The target is L-rhamnose mutarotase from Leifsonia poae: MLLPMSADAQTRRVAFQLRVKPDRLDEYLDRHTAVWPEFLAEMEAAGVRNYSIFSRGDGVLFGYYECDDPAASQAQLTATDVDARWQAEMEEFFDRSQAGVEGFTDLVEVFNLDAQLSRARAEGFTG

The starting binder is an 84-residue minibinder: DEEEFRRLLIEFLRLILEFIKLVRNGANLEDFIEIYEKIKKVFRELRKVLPPGDPDVKPVLRAFAAFFAAYRKAAPRARRRERQ

Co-folded model of the target and the binder:
């Protein structure tokens, strides 16, 4: 790993919003029906788990994934040739006029069922 | 090649310093996009010149991870182009 891991490293849940050009949305979605196996394997090797992308239908999409260290996972992926090829193919779809450099906006987690149940049960809840 | 690694590392660090200046000076979004793409390109070249398992791999990955974390915080706060 890139930095010393804390002894208590925890699974992180990451959610983000992205924007694609509305008139290119259908093509963008089609490109995700069979993502390259090499890229899938590199995402898994970088520690990415449970990665889903959800479409709002108007060019706004939401991504969600889990990993231990999001910045480390991103560094590992960015170093691969397959990520470079995938990003180069996706570049034309992004609507950069309303979002950050890659069209991504990080979202803040406000609720997680398992975390709250675990805390409640540790404090005596019996259901 | 050690000489190519050194050249790329110097360029990588120089670009990160430019990024730090952009953050401190309140640069616009277009400046952040430009510097991000340059840093990413040099980082990929740095990783390519290092053999698997080389002791410099971890520090290079760590440096990019730290940059990326700072970038994700700074770029969304930058002034955006008007849509109208």
């Amino acid at each position: 790993m890139l930095l010393p891991m804390s002894a208590d490293a925890q699974t992180r849940r990451v959610a983000f919003q992205l924007r694609v050009k509305p008139d290119r949305l259908d093509e963008y979605l089609d490109r995700h029906t069979a993502v390259w196996p090499e890229f899938l394997a590199e995402m898994e090797a970088a520690g990415v788990r449970n990665y889903s992308i959800f479409s709002r239908g108007d060019g706004v999409l939401f991504g969600y994934y889990e990993c231990d260290d999001p910045a480390a996972s991103q560094a590992q992926l960015t170093a691969t040739d397959v990520d470079a090829r995938w990003q180069a193919e996706m570049e034309e779809f992004f609507d950069r006029s309303q979002a950050g450099v890659e069209g991504f906006t990080d979202l803040v987690e406000v609720f997680n069922l398992d975390a709250q149940l675990s805390r409640a049960r540790a404090e005596g809840f019996t259901g | 090649d050690e000489e190519e690694f050194r050249r790329l590392l110097i360029e990588f660090l120089r670009l990160i310093l430019e990024f730090i200046k952009l953050v401190r000076n309140g640069a616009n979004l277009e400046d952040f996009i430009e510097i991000y793409e340059k840093i990413k390109k040099v980082f990929r070249e740095l990783r390519k010149v290092l053999p698997p398992g080389d002791p410099d791999v971890k520090p290079v990955l760590r440096a990019f991870a730290a940059f990326f974390a700072a970038y994700r915080k700074a770029a969304p706060r930058a002034r955006r182009r008007e849509r109208q």

The site on the target combines a helical stretch from Pro70 to Gln87, a loop around Ala99 to Glu102, and a strand carrying Phe104, Thr105 and Asp106. The binder faces it with its second and third helices. All structures and binding outcomes here are computed, and none comes from an experiment.

Mutations are always in the binder. Each trial is built on and compared with the incumbent, the best design so far, which is initially the starting sequence.

## Trial 1

In p.Phe64Leu/p.Ala65Pro, the original Phe64 rests against target Ala75 and Thr78, and Ala65 against target Ala71. Predicted affinity decreases sharply, and no reliable binding pose emerges. Proline probably disrupts helix 3, though losing the aromatic ring may also matter.

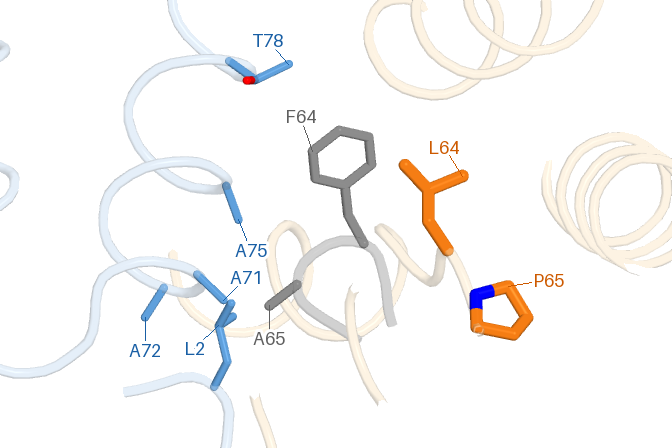
p.Phe64Leu/p.Ala65Pro overlaid on the earlier pose near target Ala71, Ala75 and Thr78, with old side chains gray, new ones orange and target residues blue. Dashes in these pictures mark polar contacts in a single prediction; the text goes by what most predictions agree on, which may be fewer bonds.

## Trial 2

Next is p.Arg44His/p.Arg80His. Arg44 hydrogen-bonds to the target's Thr78 backbone and touches its Ala84, while Arg80 hydrogen-bonds to the target's Gln98 backbone. The pair is predicted to be strongly deleterious, leaving the binder's placement uncertain. Histidine may be too short to reach either backbone.

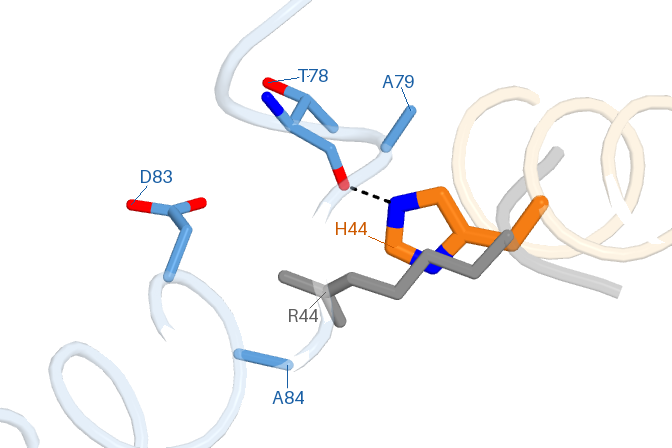
p.Arg44His beside target Thr78, Ala79, Asp83 and Ala84.

## Trial 3

With p.Leu61Val/p.Arg80Phe, a leucine that grazes target Ala75 changes along with the arginine bonded to target Gln98. Predicted affinity decreases, and the model cannot settle on a pose. Phenylalanine's side chain cannot donate that hydrogen bond, and valine suits helices less well than leucine, so either could be responsible.

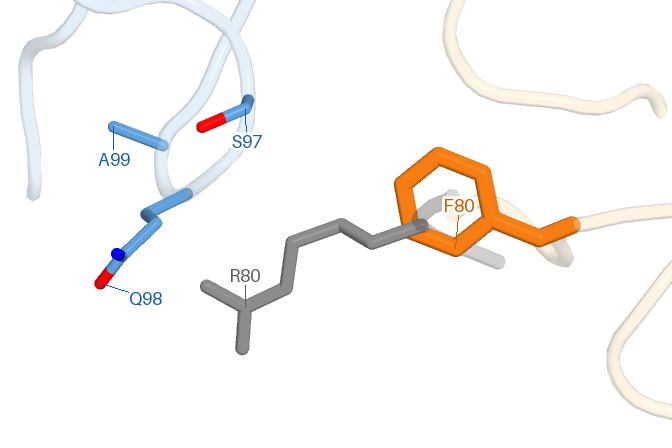
p.Arg80Phe overlaid on the earlier pose near target Ser97, Gln98 and Ala99.

## Trial 4

The mutations p.Lys40Pro/p.Phe68Tyr replace residues lying against target Thr78 and Gln74, respectively. A large decrease in predicted affinity follows, with no dependable pose. A proline within helix 2 is the likelier culprit, so this says little about tyrosine at 68.

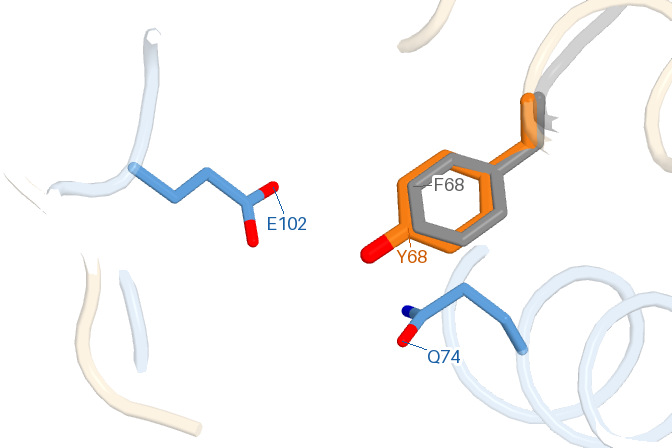
p.Phe68Tyr overlaid on the earlier pose near target Gln74 and Glu102.

## Trial 5

In p.Phe32Leu/p.Arg62Gln, Phe32 has no consistent target contact, while Arg62 touches target Leu2 and Leu3. The change is predicted to be neutral, and the incumbent stays. Neither new residue keeps a steady contact, suggesting that the one with the target's N-terminus contributes little.

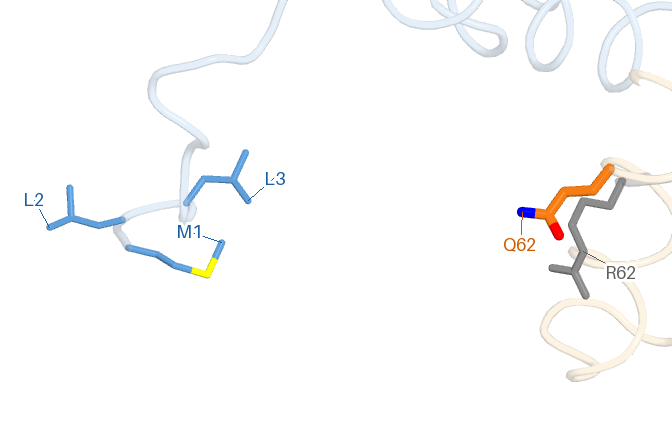
p.Arg62Gln beside target Met1, Leu2 and Leu3.

## Trial 6

Here p.Phe64Met/p.Phe68Ser replaces the rings covering target Ala75 and Thr78 (Phe64) and Gln74 (Phe68). Predicted affinity decreases steeply. No convincing pose remains, plausibly because flexible methionine and small serine cannot supply the broad surface that two rings lay on the target helix.

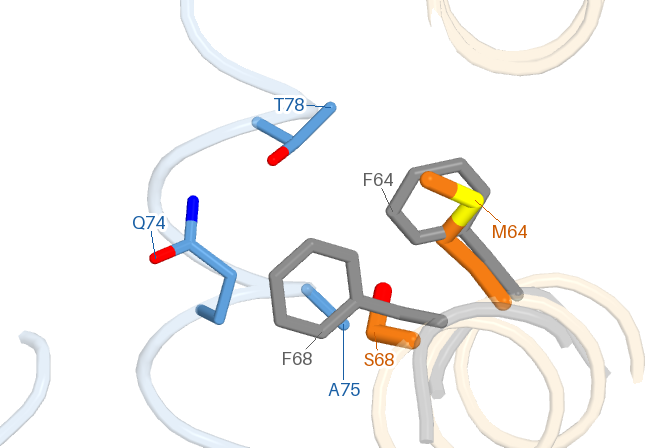
p.Phe64Met/p.Phe68Ser beside target Gln74, Ala75 and Thr78.

## Trial 7

Both mutations in p.Tyr71Lys/p.Ala75Val face target Val101, which the binder's Tyr71 leans on and its Ala75 only brushes. They are predicted to be highly deleterious, and the pose becomes unreliable. A charge beside this nonpolar residue may be unfavorable, or the branched valine may crowd or strain helix 3.

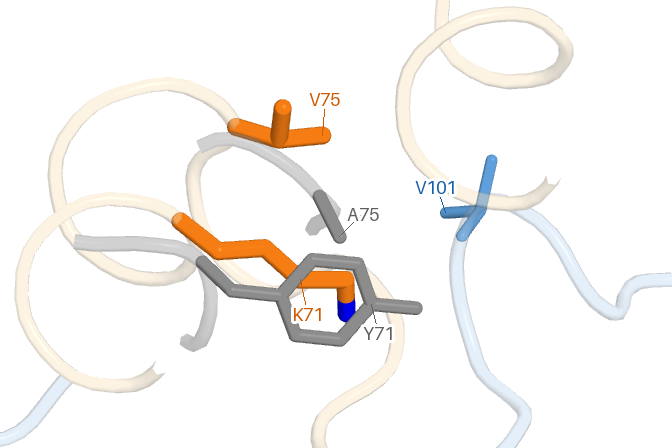
p.Tyr71Lys/p.Ala75Val beside target Val101.

## Trial 8

In p.Ile33Val/p.Pro76Gln, Ile33 makes marginal contact with target Val101, and Pro76 has no steady partner. Predicted affinity increases, and this variant becomes the incumbent.

The pose shifts: Val33 settles against target Val101, Gln76 grazes target Asp106, and the binder's Leu29 leaves target Gly100. Removing a proline may regularize helix 3, and the smaller valine may allow a closer fit, but neither mutation is tested alone.

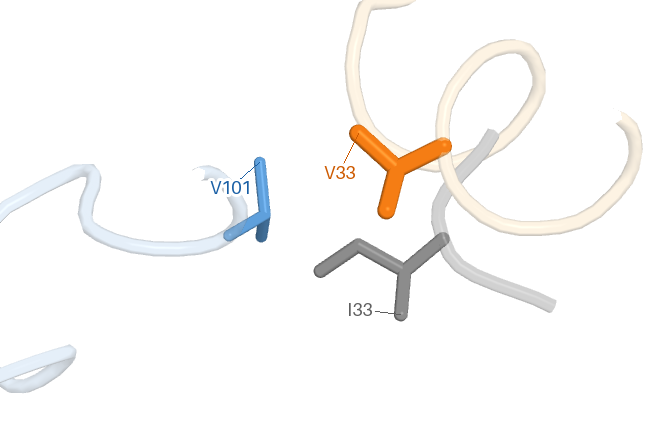
p.Ile33Val beside target Val101.

## Trial 9

The pair p.Arg72Ser/p.Arg79His alters two salt bridges in the new incumbent: Arg72 to target Asp106, and Arg79 to target Glu102. Arg79 also lies against target Thr105. The result is a large decrease in predicted affinity. Ser72 merely skims target Asp106, and His79 target Gly100 and Val101. Losing both charge pairs with this acidic patch is the likely cause.

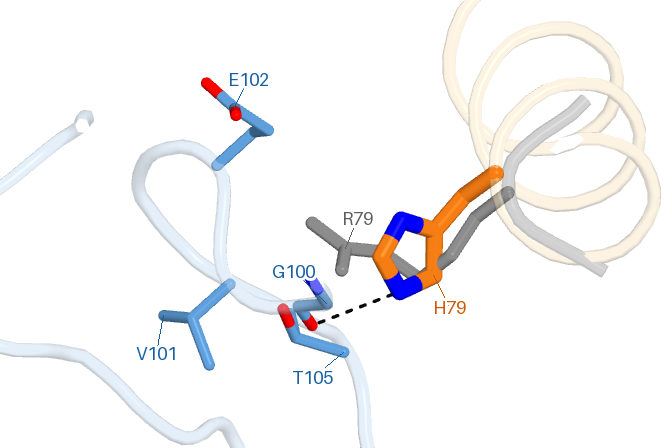
p.Arg79His beside target Gly100, Val101, Glu102 and Thr105.

## Trial 10

In p.Phe43Leu/p.Arg44Ile, the original Phe43 covers target Ala75, Thr78 and Ala79. Arg44 touches target Thr78 and Ala84, bonds to the Thr78 backbone and now forms a salt bridge with target Asp83. The mutations are predicted to be strongly deleterious, with no trustworthy pose. Isoleucine cannot make arginine's polar bonds, and leucine probably covers less of the helix.

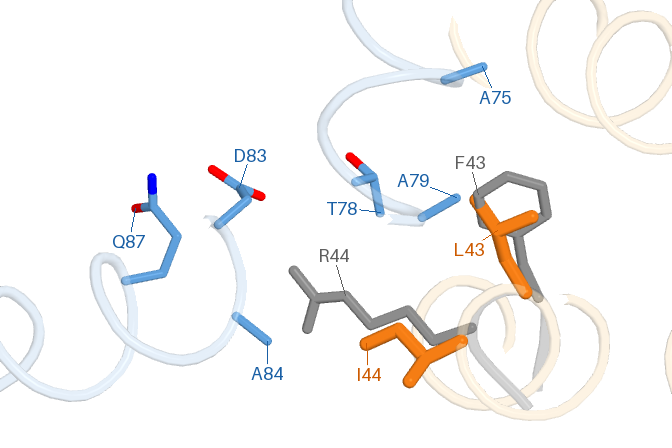
p.Phe43Leu/p.Arg44Ile beside target Ala75, Thr78, Ala79, Asp83 and Ala84.

## Trial 11

With p.Phe43Ile/p.Arg47Leu, the same phenylalanine changes together with Arg47, which rests on target Ala79. Predicted affinity decreases markedly, and the binder finds no clear placement. Hydrophobicity alone may be insufficient at 43, although both substitutions there come with the loss of an arginine.

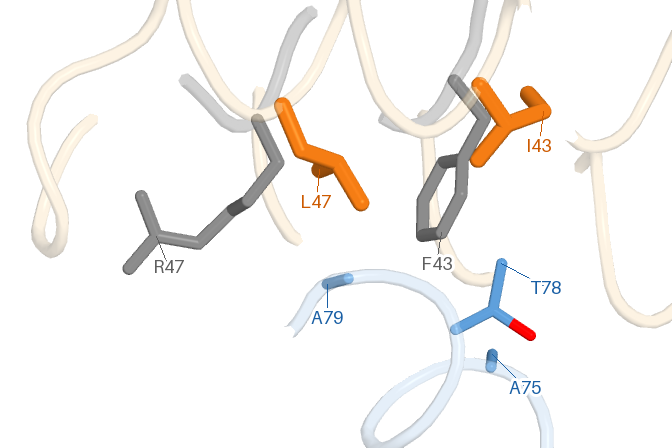
p.Phe43Ile/p.Arg47Leu beside target Ala75, Thr78 and Ala79.

## Trial 12

Now p.Arg44Lys/p.Arg47Gln replaces the arginine bonded to target Thr78 and Asp83 and the one resting on target Ala79. This is predicted to be severely deleterious, and the pose is unresolved. Lysine keeps the charge, so position 44 may need arginine's branched guanidinium group to engage backbone and carboxylate together. The mutation at 47 could also be responsible.

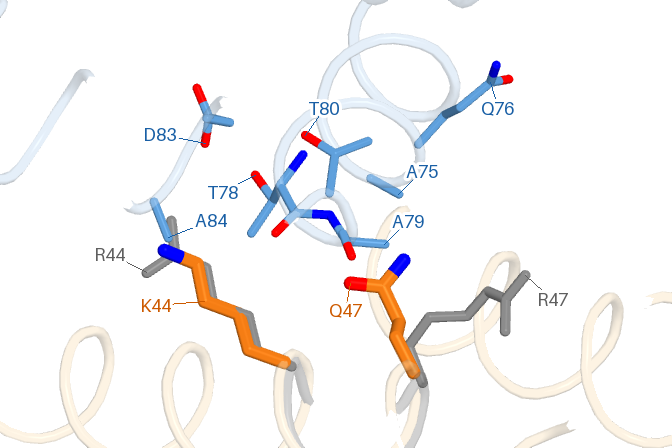
p.Arg44Lys/p.Arg47Gln overlaid on the earlier pose near target Thr78, Ala79 and Asp83.

## Trial 13

In p.Ala65Val/p.Arg72Lys, Ala65 sits against target Ala71, and Arg72 pairs with target Asp106. Predicted affinity decreases greatly, without a credible pose. Valine may overfill a close alanine-to-alanine contact, and lysine may not reproduce arginine's salt-bridge geometry.

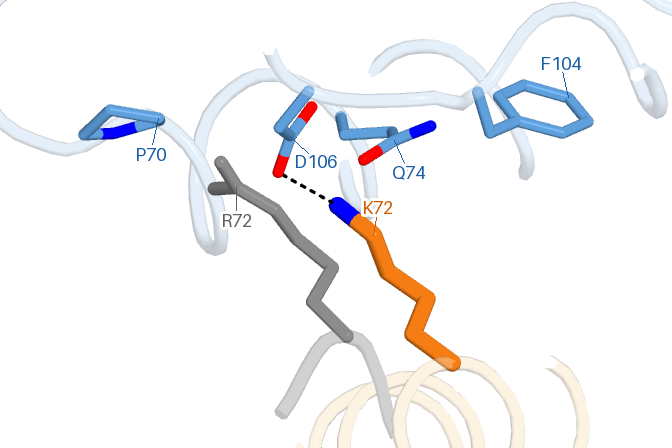
p.Arg72Lys beside target Pro70, Gln74, Phe104 and Asp106.

## Trial 14

The variant p.Ala65Met/p.Arg79His changes the alanine facing target Ala71 and the arginine contacting target Glu102 and Thr105. The predicted effect is strongly deleterious, and no firm pose is found. Proline, valine and methionine at 65 have now all appeared in losing pairs, which suggests limited room there without proving it.

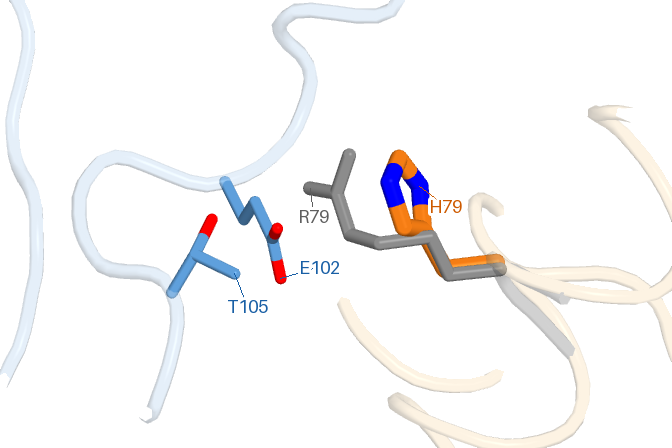
p.Arg79His overlaid on the earlier pose near target Glu102 and Thr105.

## Trial 15

In p.Phe64Tyr/p.Phe68Trp, Phe64 lies on target Ala75 and Thr78, while Phe68 now touches target Ala71 as well as Gln74. Predicted affinity increases substantially, making this the new incumbent.

Tyr64 keeps the same partners, and Trp68 extends its coverage to target Pro70. Alanines and proline leave a shallow, largely nonpolar surface that broad rings can cover well. The added reach of tryptophan is an appealing explanation, but tyrosine's share cannot be separated out.

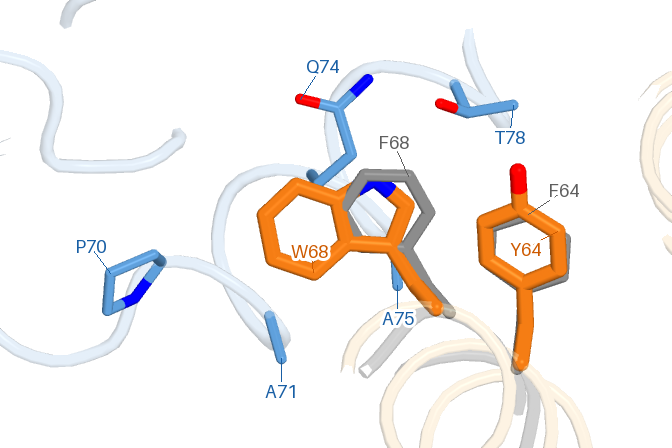
p.Phe64Tyr/p.Phe68Trp beside target Pro70, Ala71, Gln74, Ala75 and Thr78.

## Trial 16

For p.Leu29Tyr/p.Phe32Tyr, the incumbent's Leu29 touches target Ala99, and Phe32 has no steady partner. Predicted affinity decreases by a wide margin. Neither tyrosine holds a target contact, and the pose shifts, separating Trp68 from target Pro70 and Arg79 from target Thr105. These losses may outweigh the relief of moving the binder's Glu37 away from the like-charged target Glu102.

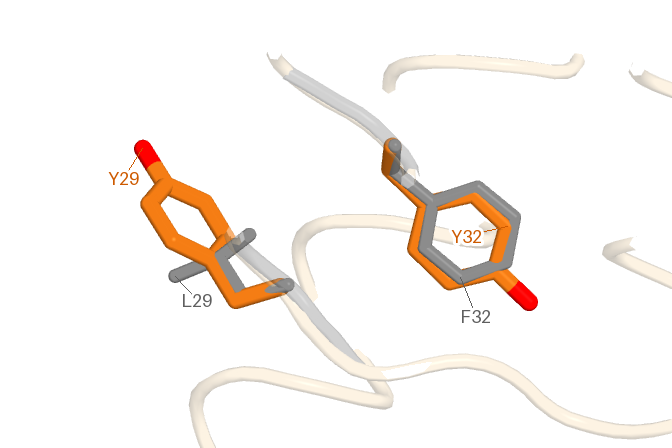
p.Leu29Tyr/p.Phe32Tyr with the old binder overlaid on the new pose, and no target residue near enough to draw.

## Trial 17

In p.Tyr36His/p.Arg79Gln, Tyr36 by now lacks a consistent contact, while Arg79 hydrogen-bonds to the target's Phe104 backbone and rests on its Thr105. The pair is predicted to be neutral and is not carried forward.

Gln79 only brushes target Ala99, Gly100 and Thr105. However, His36 touches and hydrogen-bonds to target Glu102, and the binder's Lys40 gains a salt bridge to it. These gains may offset the loss at 79, or Arg79 may simply be dispensable.

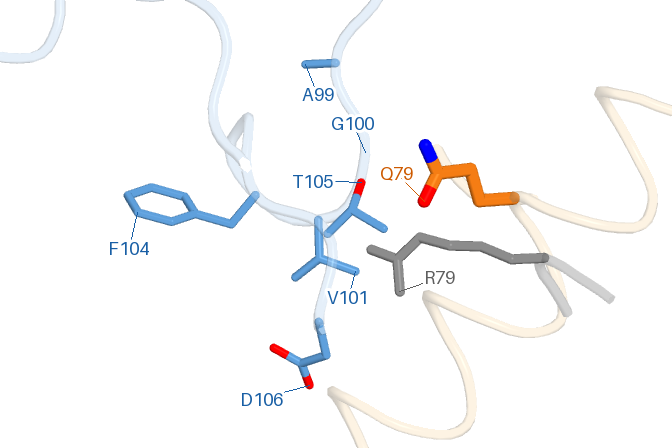
p.Arg79Gln beside target Ala99, Gly100, Phe104 and Thr105.

## Trial 18

With p.Arg72Gln/p.Arg79Gln, the arginine that touches and pairs with target Asp106 changes along with the one contacting target Phe104 and Thr105. A large decrease in predicted affinity results, and the pose is no longer well defined. Since Gln79 is tolerated alongside His36, suspicion falls on Arg72, though the possible compensation from His36 is also absent.

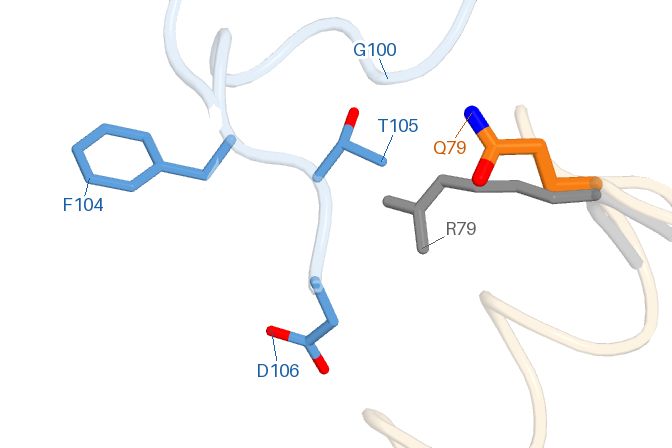
p.Arg79Gln overlaid on the earlier pose near target Phe104, Thr105 and Asp106.

## What the target wants

The best design comes from trial 15 and carries p.Ile33Val/p.Phe64Tyr/p.Phe68Trp/p.Pro76Gln. It has a confidently modelled interface and far higher predicted affinity than the start.

Its sequence is: DEEEFRRLLIEFLRLILEFIKLVRNGANLEDFVEIYEKIKKVFRELRKVLPPGDPDVKPVLRAYAAFWAAYRKAAQRARRRERQ

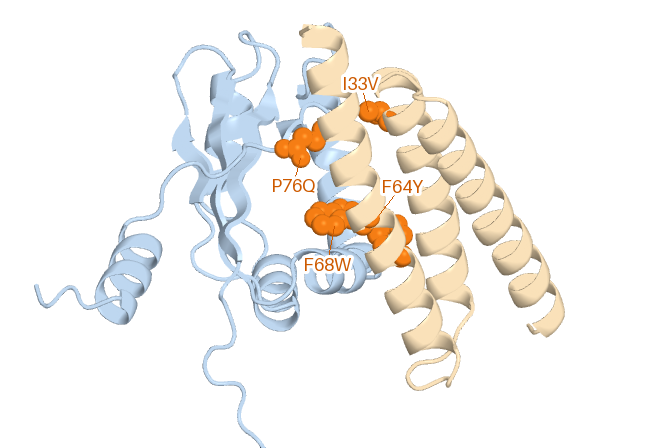
The final complex, with the target pale blue, the binder pale orange and side chains that differ from the start as orange spheres.

The predictions favor aromatic coverage of the target helix from Pro70 to Ala79, supplied by the binder's Phe43, Tyr64 and Trp68. Small Ala65 fits against target Ala71, while Lys40, Arg47 and Leu61 add packing along the same helix. Leu29 touches the target loop at Ala99, and Val33 with Gln76 is favored over the original pair.

Around that core, the predictions favor arginines: Arg44 for target Asp83 and the Thr78 backbone, and Arg72 for target Asp106. Arg79 holds the target strand but appears more replaceable. Target Glu102 seems to offer room for a polar partner, since it sits near the binder's like-charged Glu37.

The predictions disfavor prolines within the contacting helices, nonaromatic replacements for the central rings, extra bulk at 65, tyrosines at 29 and 32 together, and replacement of Arg44 or Arg72, even by lysine. Because every trial changes two residues, these preferences for individual positions remain inferences.